# Reading a Nanobody Interface, One Substitution at a Time

How does a binder grip a surface that is greasy in one place and charged in the next? The site here poses that problem. Its strands offer leucine, isoleucine and proline side chains that favor nonpolar partners, but glutamates and lysines sit among them, and exposed strand and loop backbone can take hydrogen bonds. A good binder has to satisfy all three.

The target is a DUF6898 domain-containing protein from a Rhodospirillaceae bacterium, and the binder is a nanobody. Poses and outcomes alike are computed, not measured: the effect of each sequence change is inferred from how a structure prediction model rates the interface.

Target sequence: MARNTRPGRGSQRGSGASYLVEFQVIGASVKVSAIDPVSLLEVSIVGPASASEAELSRLAVRKLEYMLRKKAAPPDTRPGIKV

Starting binder sequence: QVQLVESGGGLVQAGDSLRLSCAASGRISGIYIAAWFRQAPGKEREFVAAIRWDGGTTYYADSVRGRFTISKDNAKNTVNLRMNSLKSEDTAIYYCAAKVLLGDDDDDDDVYKLYWGQGTQVTVSS

Here is the predicted structure of the unmutated complex.
């Protein structure tokens, strides 16, 4: 975690098309959530609150990337979307 | 099948506020996450904000953080976007999107489908 942890923090990486990561401390644990803002695929992991934020973020993002590959291409049925 | 219908768009002046609503209807067992996207003419569609239904975790694009607030109404399957301090750069068609569970007894293996609304135009004049 680069700075303060709080719910609803927003984007963490890259040029706006990157994943967004959110941290929430729950007792001795922290729930780390990551979302792909293109597909809206969202994952969470739980780790000890004493663990490195950077490592937990990395694990959440790796889980997200794995799930994105596993689910294949997301369909988009919205009218008017251009390729 | 699920339908998402946006409302609340319009023409406003810079500095004004506007509230968008998106109602989800149909055979819905649950909503996992709902979001707003926007697309200006000649530009790529971009993420604006999202809210996870369980727990209410919110996410915002940097360009709208502090000005826009996403919220939900669980009873009505509705997601809202309050847009304050609007700028000309916010002019776009705003689309609602949601990942939805269908049916009565869905499980998590095959479970969420992504649906999109038709969009509502927001125009911010100087």
């Amino acid at each position: 975690m680069a700075r303060n942890t709080r719910p609803g923090r927003g984007s963490q990486r890259g040029s706006g098309a990157s994943y967004l990561v959110e941290f929430q401390v729950i007792g001795a644990s922290v729930k780390v959530s990551a979302i792909d803002p293109v597909s809206l695929l969202e994952v969470s992991i739980v780790g000890p609150a004493s663990a490195s934020e950077a490592e937990l973020s990395r694990l959440a993002v790796r889980k997200l990337e794995y799930m994105l590959r596993k689910k294949a291409a997301p369909p988009d049925t919205r009218p008017g979307i251009k390729v | 099948q699920v339908q998402l219908v946006e409302s609340g768009g319009g023409l406003v002046q810079a500095g004004d506020s506007l509230r968008l609503s998106c109602a989800a209807s149909g055979r819905i067992s649950g909503i996992y996450i709902a979001a707003w996207f926007r697309q200006a003419p000649g530009k790529e569609r971009e993420f604006v904000a999202a809210i996870r239904w369980d727990g209410g975790t919110t996410y915002y694009a940097d360009s709208v953080r502090g000005r826009f607030t996403i919220s939900k109404d669980n009873a009505k399957n509705t997601v809202n976007l309050r847009m304050n301090s609007l700028k000309s750069e916010d002019t776009a068609i705003y689309y609602c999107a949601a990942k939805v569970l269908l049916g009565d007894d869905d499980d998590d293996d095959d479970v969420y489908k992504l649906y999109w609304g038709q969009g509502t135009q927001v125009t911010v004049s100087s």

Residues are numbered sequentially along each chain, not by an antibody scheme. In the starting model, the binder's Ile33, Ala35, Phe37 and Phe47 cover a nonpolar patch around the target's Leu40, while Tyr32, Arg52 and Tyr59 all engage the target's Glu42. Each variant is built on the current lead, which is replaced only when a variant is predicted to bind better.

## 1. R52F

Problem: Arg52, in CDR2, packs against the target's Glu42 and forms a salt bridge with it. R52F puts an aromatic ring there instead. Could R52F boost the binder's affinity for the target?

Solution: No, it is predicted to reduce binding, and by a wide margin. The starting design remains the current lead. The model finds no reliable pose for this variant, so Phe52's contacts can't be read. The likely reason is charge: phenylalanine can't form a salt bridge with a glutamate.

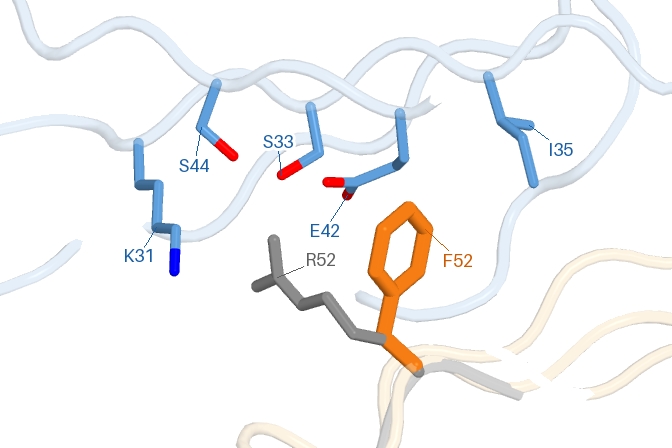
R52F, with the variant laid onto the earlier design's pose, old side chain gray, new one orange and target residues blue, including Glu42 and Lys31. Only one of the repeated predictions is pictured each time, with dashes for its possible hydrogen bonds; some don't hold up in repeat predictions, and the text doesn't count them.

## 2. R52L

Problem: The same arginine, with its salt bridge to the target's Glu42, now gives way to leucine, which is smaller than phenylalanine and flexible. Tell me plainly whether R52L helps or harms the binder's binding.

Solution: It harms it, by prediction, though less severely than R52F. The current lead stands. Leu52 still packs on the target's Glu42, but the salt bridge is gone and the pose shifts. Contact alone seems a poor substitute for a charge that pairs with the glutamate.

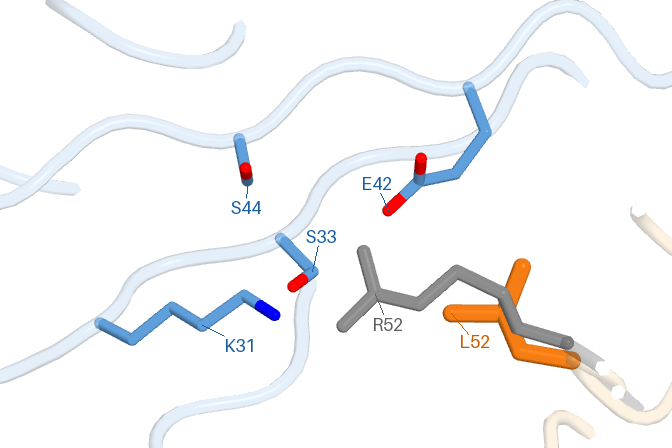
R52L, with the target's Lys31, Ser33, Glu42 and Ser44 drawn.

## 3. A50V

Problem: Ala50, also in CDR2, makes only marginal contact with the target's Ile35. A50V keeps the side chain nonpolar and makes it slightly larger. What is the expected affinity change for the A50V variant?

Solution: A decrease, and a large one. The current lead is unchanged. No trustworthy pose emerges, so the contacts can't explain the result. Valine suits a nonpolar neighbor as well as alanine does, which leaves its extra bulk as a possible, unproven cause.

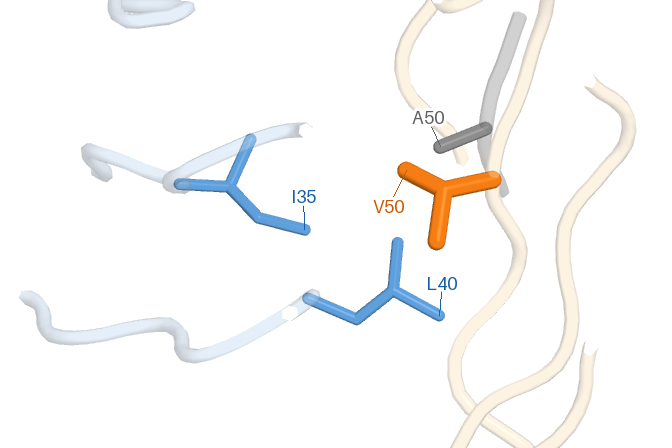
A50V, with the target's Ile35 and Leu40 drawn.

## 4. K99Y

Problem: Lys99, in CDR3, packs on the target's Leu40. K99Y trades a long, positively charged chain for an aromatic ring with a hydroxyl. Any binding penalty from K99Y?

Solution: Yes, a heavy penalty is predicted, and the current lead holds. The model can't place this variant with confidence. Tyrosine should be able to pack on a leucine, so lost greasy contact is an unlikely culprit; the missing positive charge is a better candidate.

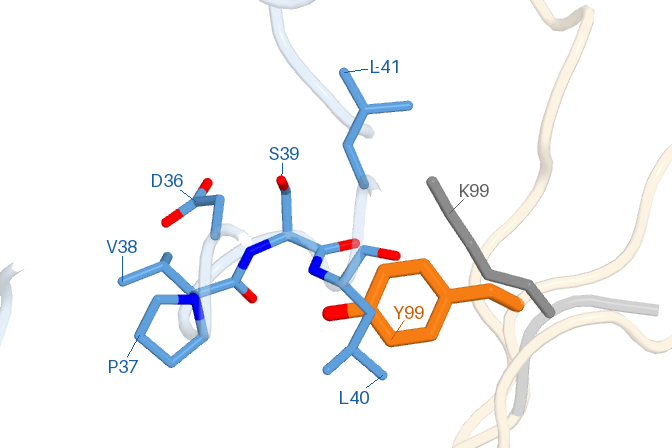
K99Y, with the variant laid onto the earlier design's pose and target residues including Ser39, Leu40 and Leu41 drawn.

## 5. A50S

Problem: Ala50, barely in reach of the target's Ile35, becomes serine: nearly the same size, but polar. Could A50S strengthen the binder's hold on the target?

Solution: No, it is predicted to weaken binding, so the current lead stays. Ser50's side chain does gain a hydrogen bond to the backbone of the target's Pro37, but in a different overall pose. One new hydrogen bond evidently doesn't make up for the changed arrangement, perhaps because a polar group fits poorly in nonpolar surroundings.

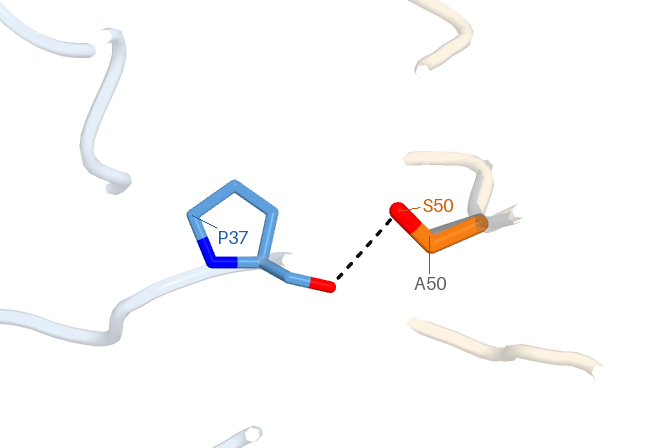
A50S, with the old binder laid onto the new pose and the target's Pro37 drawn.

## 6. Y59R

Problem: Tyr59, in CDR2, does two jobs. It packs on the target's Leu20, Glu22 and Ile35, and it hydrogen-bonds to Glu42. Y59R offers a positive charge to those glutamates but gives up the ring. Tell me plainly: does Y59R help or harm binding?

Solution: It harms binding badly, according to the model, and the current lead is kept. No dependable pose is found. Two nearby glutamates might seem to invite an arginine, yet charge apparently can't replace an aromatic side chain that also covers Leu20 and Ile35.

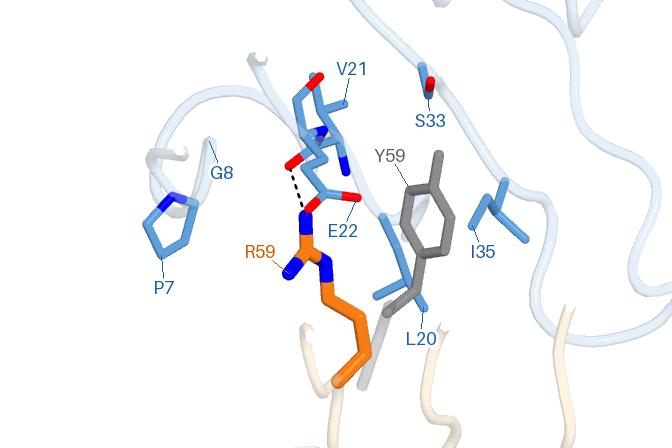
Y59R, with target residues including Leu20, Glu22 and Ile35 drawn.

## 7. A50F

Problem: Ala50 has little contact with the target, and there are nonpolar residues nearby. A50F adds a large aromatic ring that could, in principle, reach them. What affinity change is expected for the A50F variant?

Solution: A decrease, so the current lead remains. Again the model gives no pose worth reading. Bulk may be unwelcome here, but phenylalanine is predicted to cost less than the smaller valine, so size alone doesn't explain the pattern.

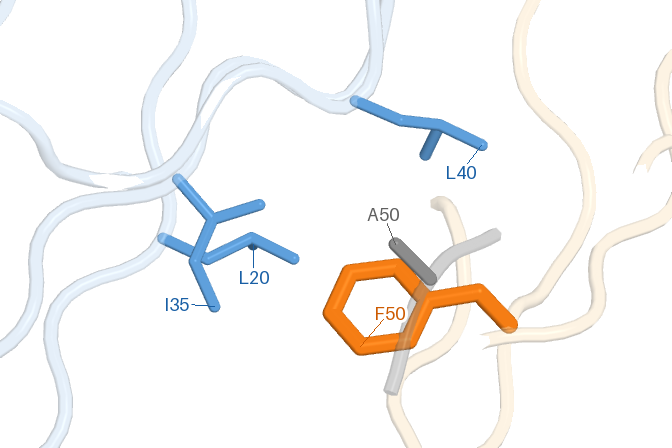
A50F, with the target's Leu20, Ile35 and Leu40 drawn.

## 8. Y59L

Problem: Y59L tests the other half of Tyr59's chemistry. Leucine stays nonpolar, as the target's Leu20 and Ile35 might like, but has no hydroxyl for Glu42 and no ring. Is there any binding penalty from Y59L?

Solution: Yes, a large one is predicted, and the current lead carries on. The pose is too uncertain to show what Leu59 touches. Taken with Y59R, this suggests that neither charge nor greasiness alone is enough, and that tyrosine's mix of ring and polar group matters.

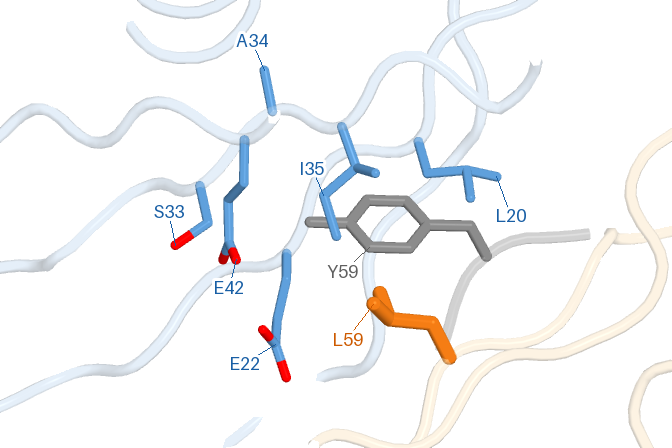
Y59L, with target residues including Leu20, Glu22, Ile35 and Glu42 drawn.

## 9. K99R

Problem: Lys99 packs on the target's Leu40. K99R keeps the positive charge but brings a larger group with more ways to hydrogen-bond. Could K99R boost the binder's affinity?

Solution: Yes, it is predicted to boost binding, and K99R becomes part of the new current lead. Arg99's side chain hydrogen-bonds to the backbone of the target's Ser39 and packs on both Leu40 and Leu41. The pose shifts, and the binder's Ile33 now packs on Glu42. Arg99 also lies near the target's Lys71, a like charge that should be unfavorable; the added contacts probably outweigh it.

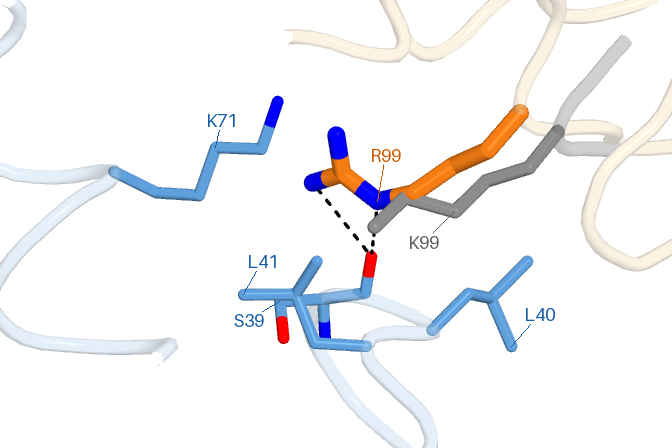
K99R, with the target's Ser39, Leu40, Leu41 and Lys71 drawn.

## 10. D110Y

Problem: Asp110 lies in an acidic run of CDR3 and has no steady contact with the target. D110Y replaces its negative charge with an aromatic ring. Tell me plainly whether D110Y helps or harms binding.

Solution: Neither, really: predicted binding stays about level, and the substitution is not carried forward. Tyr110 makes no steady contact either, although the pose shifts. A side chain that doesn't engage the target before or after the change would be expected to matter little.

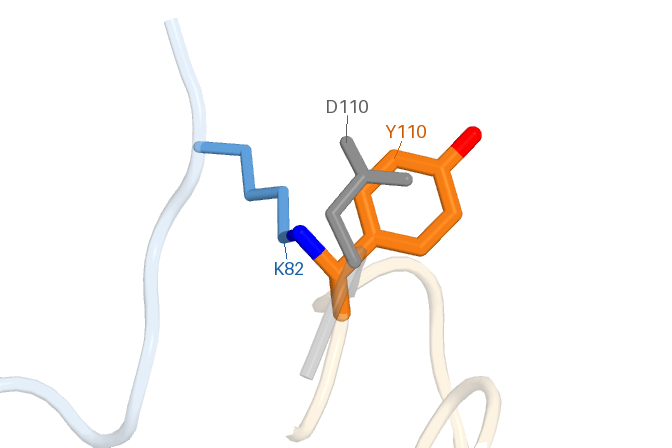
D110Y, with the old binder laid onto the new pose and the target's Lys82 drawn.

## 11. Y32H

Problem: Tyr32, in CDR1, packs on the target's Glu42 and its side chain hydrogen-bonds to that residue's backbone. Y32H swaps it for a smaller ring that is more polar. What is the expected affinity change for the Y32H variant?

Solution: An increase, so Y32H joins K99R in the current lead. The contacts don't explain why. His32 has only slight contact with Glu42, and Arg99 loses its hydrogen bond to the backbone of the target's Ser39. On a simple count of interactions, this variant should look weaker.

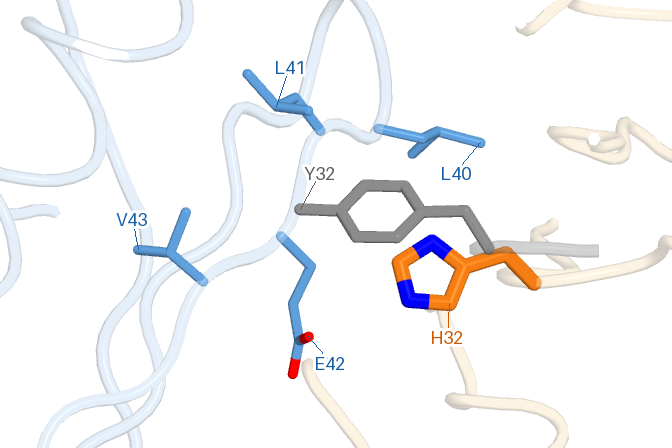
Y32H, with the target's Leu40, Leu41, Glu42 and Val43 drawn.

## 12. R99L

Problem: Arg99 now packs on the target's Leu40 and Leu41, with Lys71's like charge close by. R99L removes that clash of charges and offers leucine to leucine. Any binding penalty from R99L?

Solution: Yes, a large one is predicted, and the current lead keeps Arg99. Leu99 still packs on Leu40 but no longer on Leu41, and the pose shifts. As with K99Y, losing the positive charge goes with a steep predicted loss, even though no salt bridge is seen at this position to explain it.

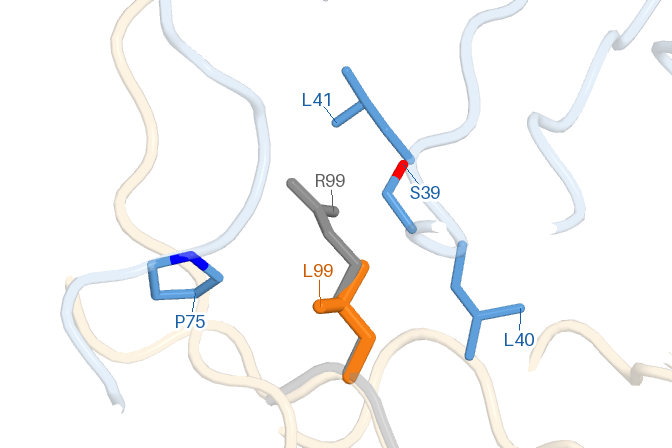
R99L, with the old binder laid onto the new pose and the target's Ser39, Leu40, Leu41 and Pro75 drawn.

## 13. I33T

Problem: Ile33, in CDR1, packs on the target's Ile35, Leu40 and Glu42. I33T gives up greasy surface for a smaller side chain with a hydroxyl. Could I33T improve the binder's affinity?

Solution: Yes, a gain is predicted, and the current lead now carries K99R + Y32H + I33T. Thr33's side chain hydrogen-bonds to the backbone of the target's Leu40. His32 gains a hydrogen bond to Glu42's backbone, and Arg99 regains its bond to Ser39's. Phe47 stops packing on Leu40, but the new polar contacts probably more than compensate.

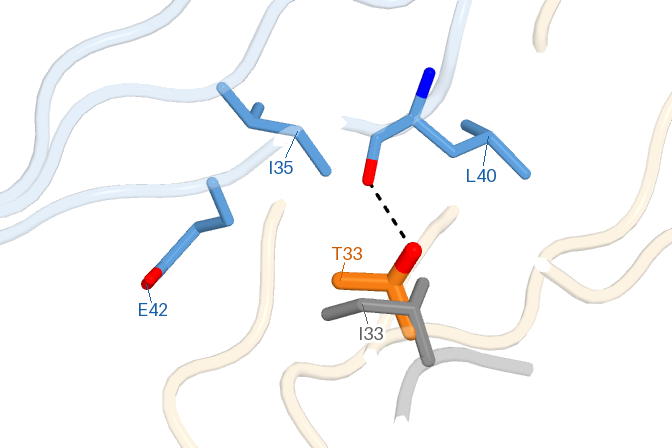
I33T, with the target's Ile35, Leu40 and Glu42 drawn.

## 14. Y59D

Problem: Tyr59 packs on the target's Leu20, Glu22, Ile35 and Glu42, and hydrogen-bonds to Glu42. Y59D installs a short, negatively charged side chain. Tell me plainly whether Y59D helps or harms binding.

Solution: It harms binding, with a large predicted loss, and the current lead is retained. The model reaches no firm pose. Aspartate lacks the ring, and its negative charge should be repelled by the two glutamates.

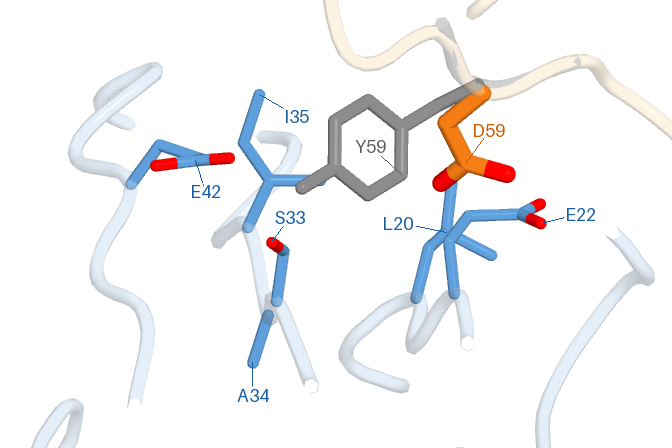
Y59D, with the variant laid onto the earlier design's pose and target residues including Leu20, Glu22, Ile35 and Glu42 drawn.

## 15. G55D

Problem: Gly55, in CDR2, has no steady contact with the target. G55D adds a negative charge that could look for a lysine. What affinity change is expected for the G55D variant?

Solution: A large decrease, so the current lead keeps its glycine. Asp55 only grazes the target's Lys31, the pose shifts, and the binder's Thr57 stops packing on Glu22. Opposite charges should attract, so the local contact doesn't account for the predicted loss. Glycine's unusual flexibility may be what this loop needs.

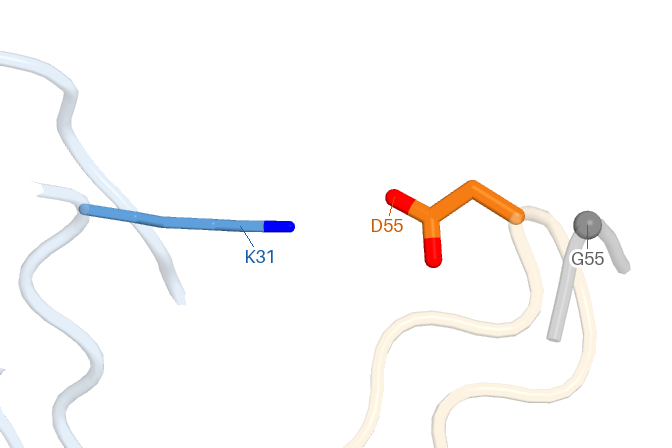
G55D, with the old binder laid onto the new pose and the target's Lys31 drawn.

## 16. H32R

Problem: His32 packs on the target's Glu42 and its side chain hydrogen-bonds to the backbone there. H32R supplies a longer side chain with a full positive charge. Any binding penalty from H32R?

Solution: Yes, a penalty is predicted, and His32 stays in the current lead. Arg32 makes no steady contact with the target, and the pose shifts. Thr33, Phe47 and Tyr59 pick up some packing, but Arg52 no longer packs on Glu42, nor Thr57 on Glu22. A charge that doesn't reach its glutamate probably earns little.

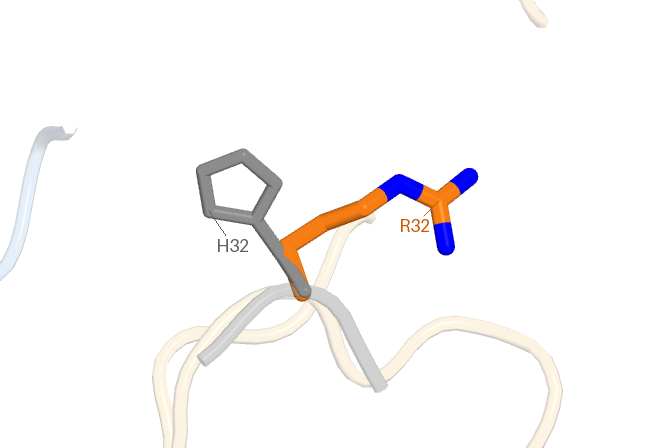
H32R, with the old binder laid onto the new pose and no target residue close enough to be drawn.

## 17. R99W

Problem: Arg99 hydrogen-bonds to the backbone of the target's Ser39 and packs on Leu40, Leu41 and Lys71. R99W offers a large aromatic surface instead. Could R99W boost the binder's affinity?

Solution: No, a large drop in binding is predicted, and the current lead stands. In a different pose, Trp99 packs on the target's Ser29, Gly47 and Pro48, away from Arg99's partners. A big ring finds a surface to cover, but it lacks the positive charge that every favored residue at this position has had.

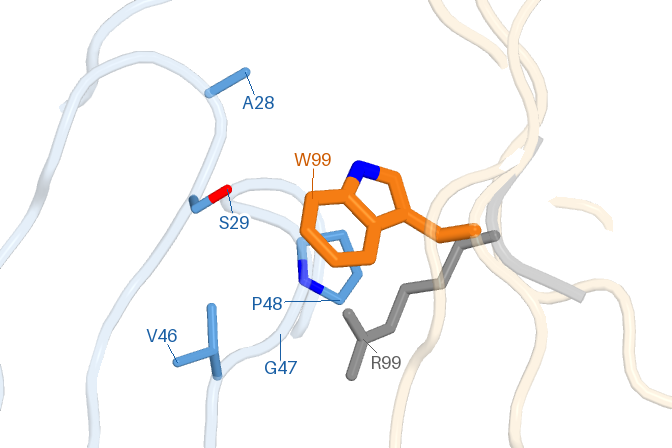
R99W, with the old binder laid onto the new pose and target residues including Ser29, Gly47 and Pro48 drawn.

## What this target wants from a binder

The best design overall is the starting nanobody with Y32H + I33T + K99R, and its predicted binding is far better than the start's.

Final binder sequence: QVQLVESGGGLVQAGDSLRLSCAASGRISGIHTAAWFRQAPGKEREFVAAIRWDGGTTYYADSVRGRFTISKDNAKNTVNLRMNSLKSEDTAIYYCAARVLLGDDDDDDDVYKLYWGQGTQVTVSS

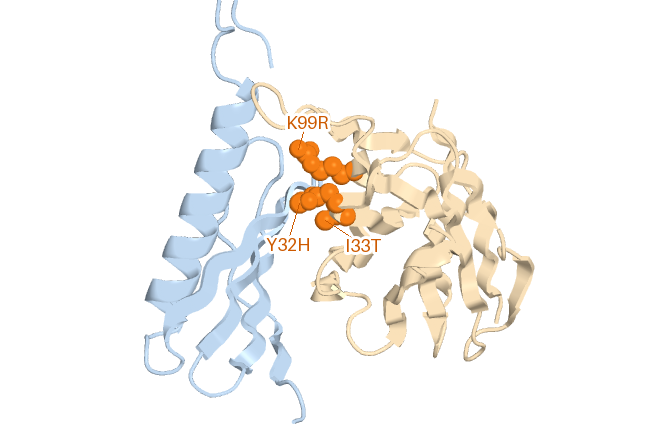
The whole final complex, target pale blue and binder pale orange, with the side chains that differ from the start as orange spheres.

The predictions favor a binder that matches each part of this surface with its own chemistry. Position 99 carries a positive charge in every favored design, and arginine is predicted to do better than lysine; tyrosine, leucine and tryptophan are all predicted to lose heavily, even beside leucines. Position 59 favors tyrosine, facing both nonpolar residues and glutamates, and arginine, leucine and aspartate each fail to replace it in the model. Position 52 favors arginine, paired with the target's Glu42.

In CDR1, a small hydroxyl side chain at 33 looks better than a greasy one, probably because it can bond to Leu40's backbone. Histidine at 32 is preferred to both tyrosine and arginine, though the contacts leave its first gain unexplained. Ala35, Phe37 and Phe47 cover the nonpolar patch in the final model, but no variant tests them.

The predictions also advise leaving Ala50 and Gly55 alone: they touch little, yet every change tried there is expected to be costly. Position 110 looks tolerant, on the evidence of a single substitution. The broader caution is that one added contact, whether a hydrogen bond at 50 or an aspartate near Lys31, is not expected to help if the overall pose moves to make it.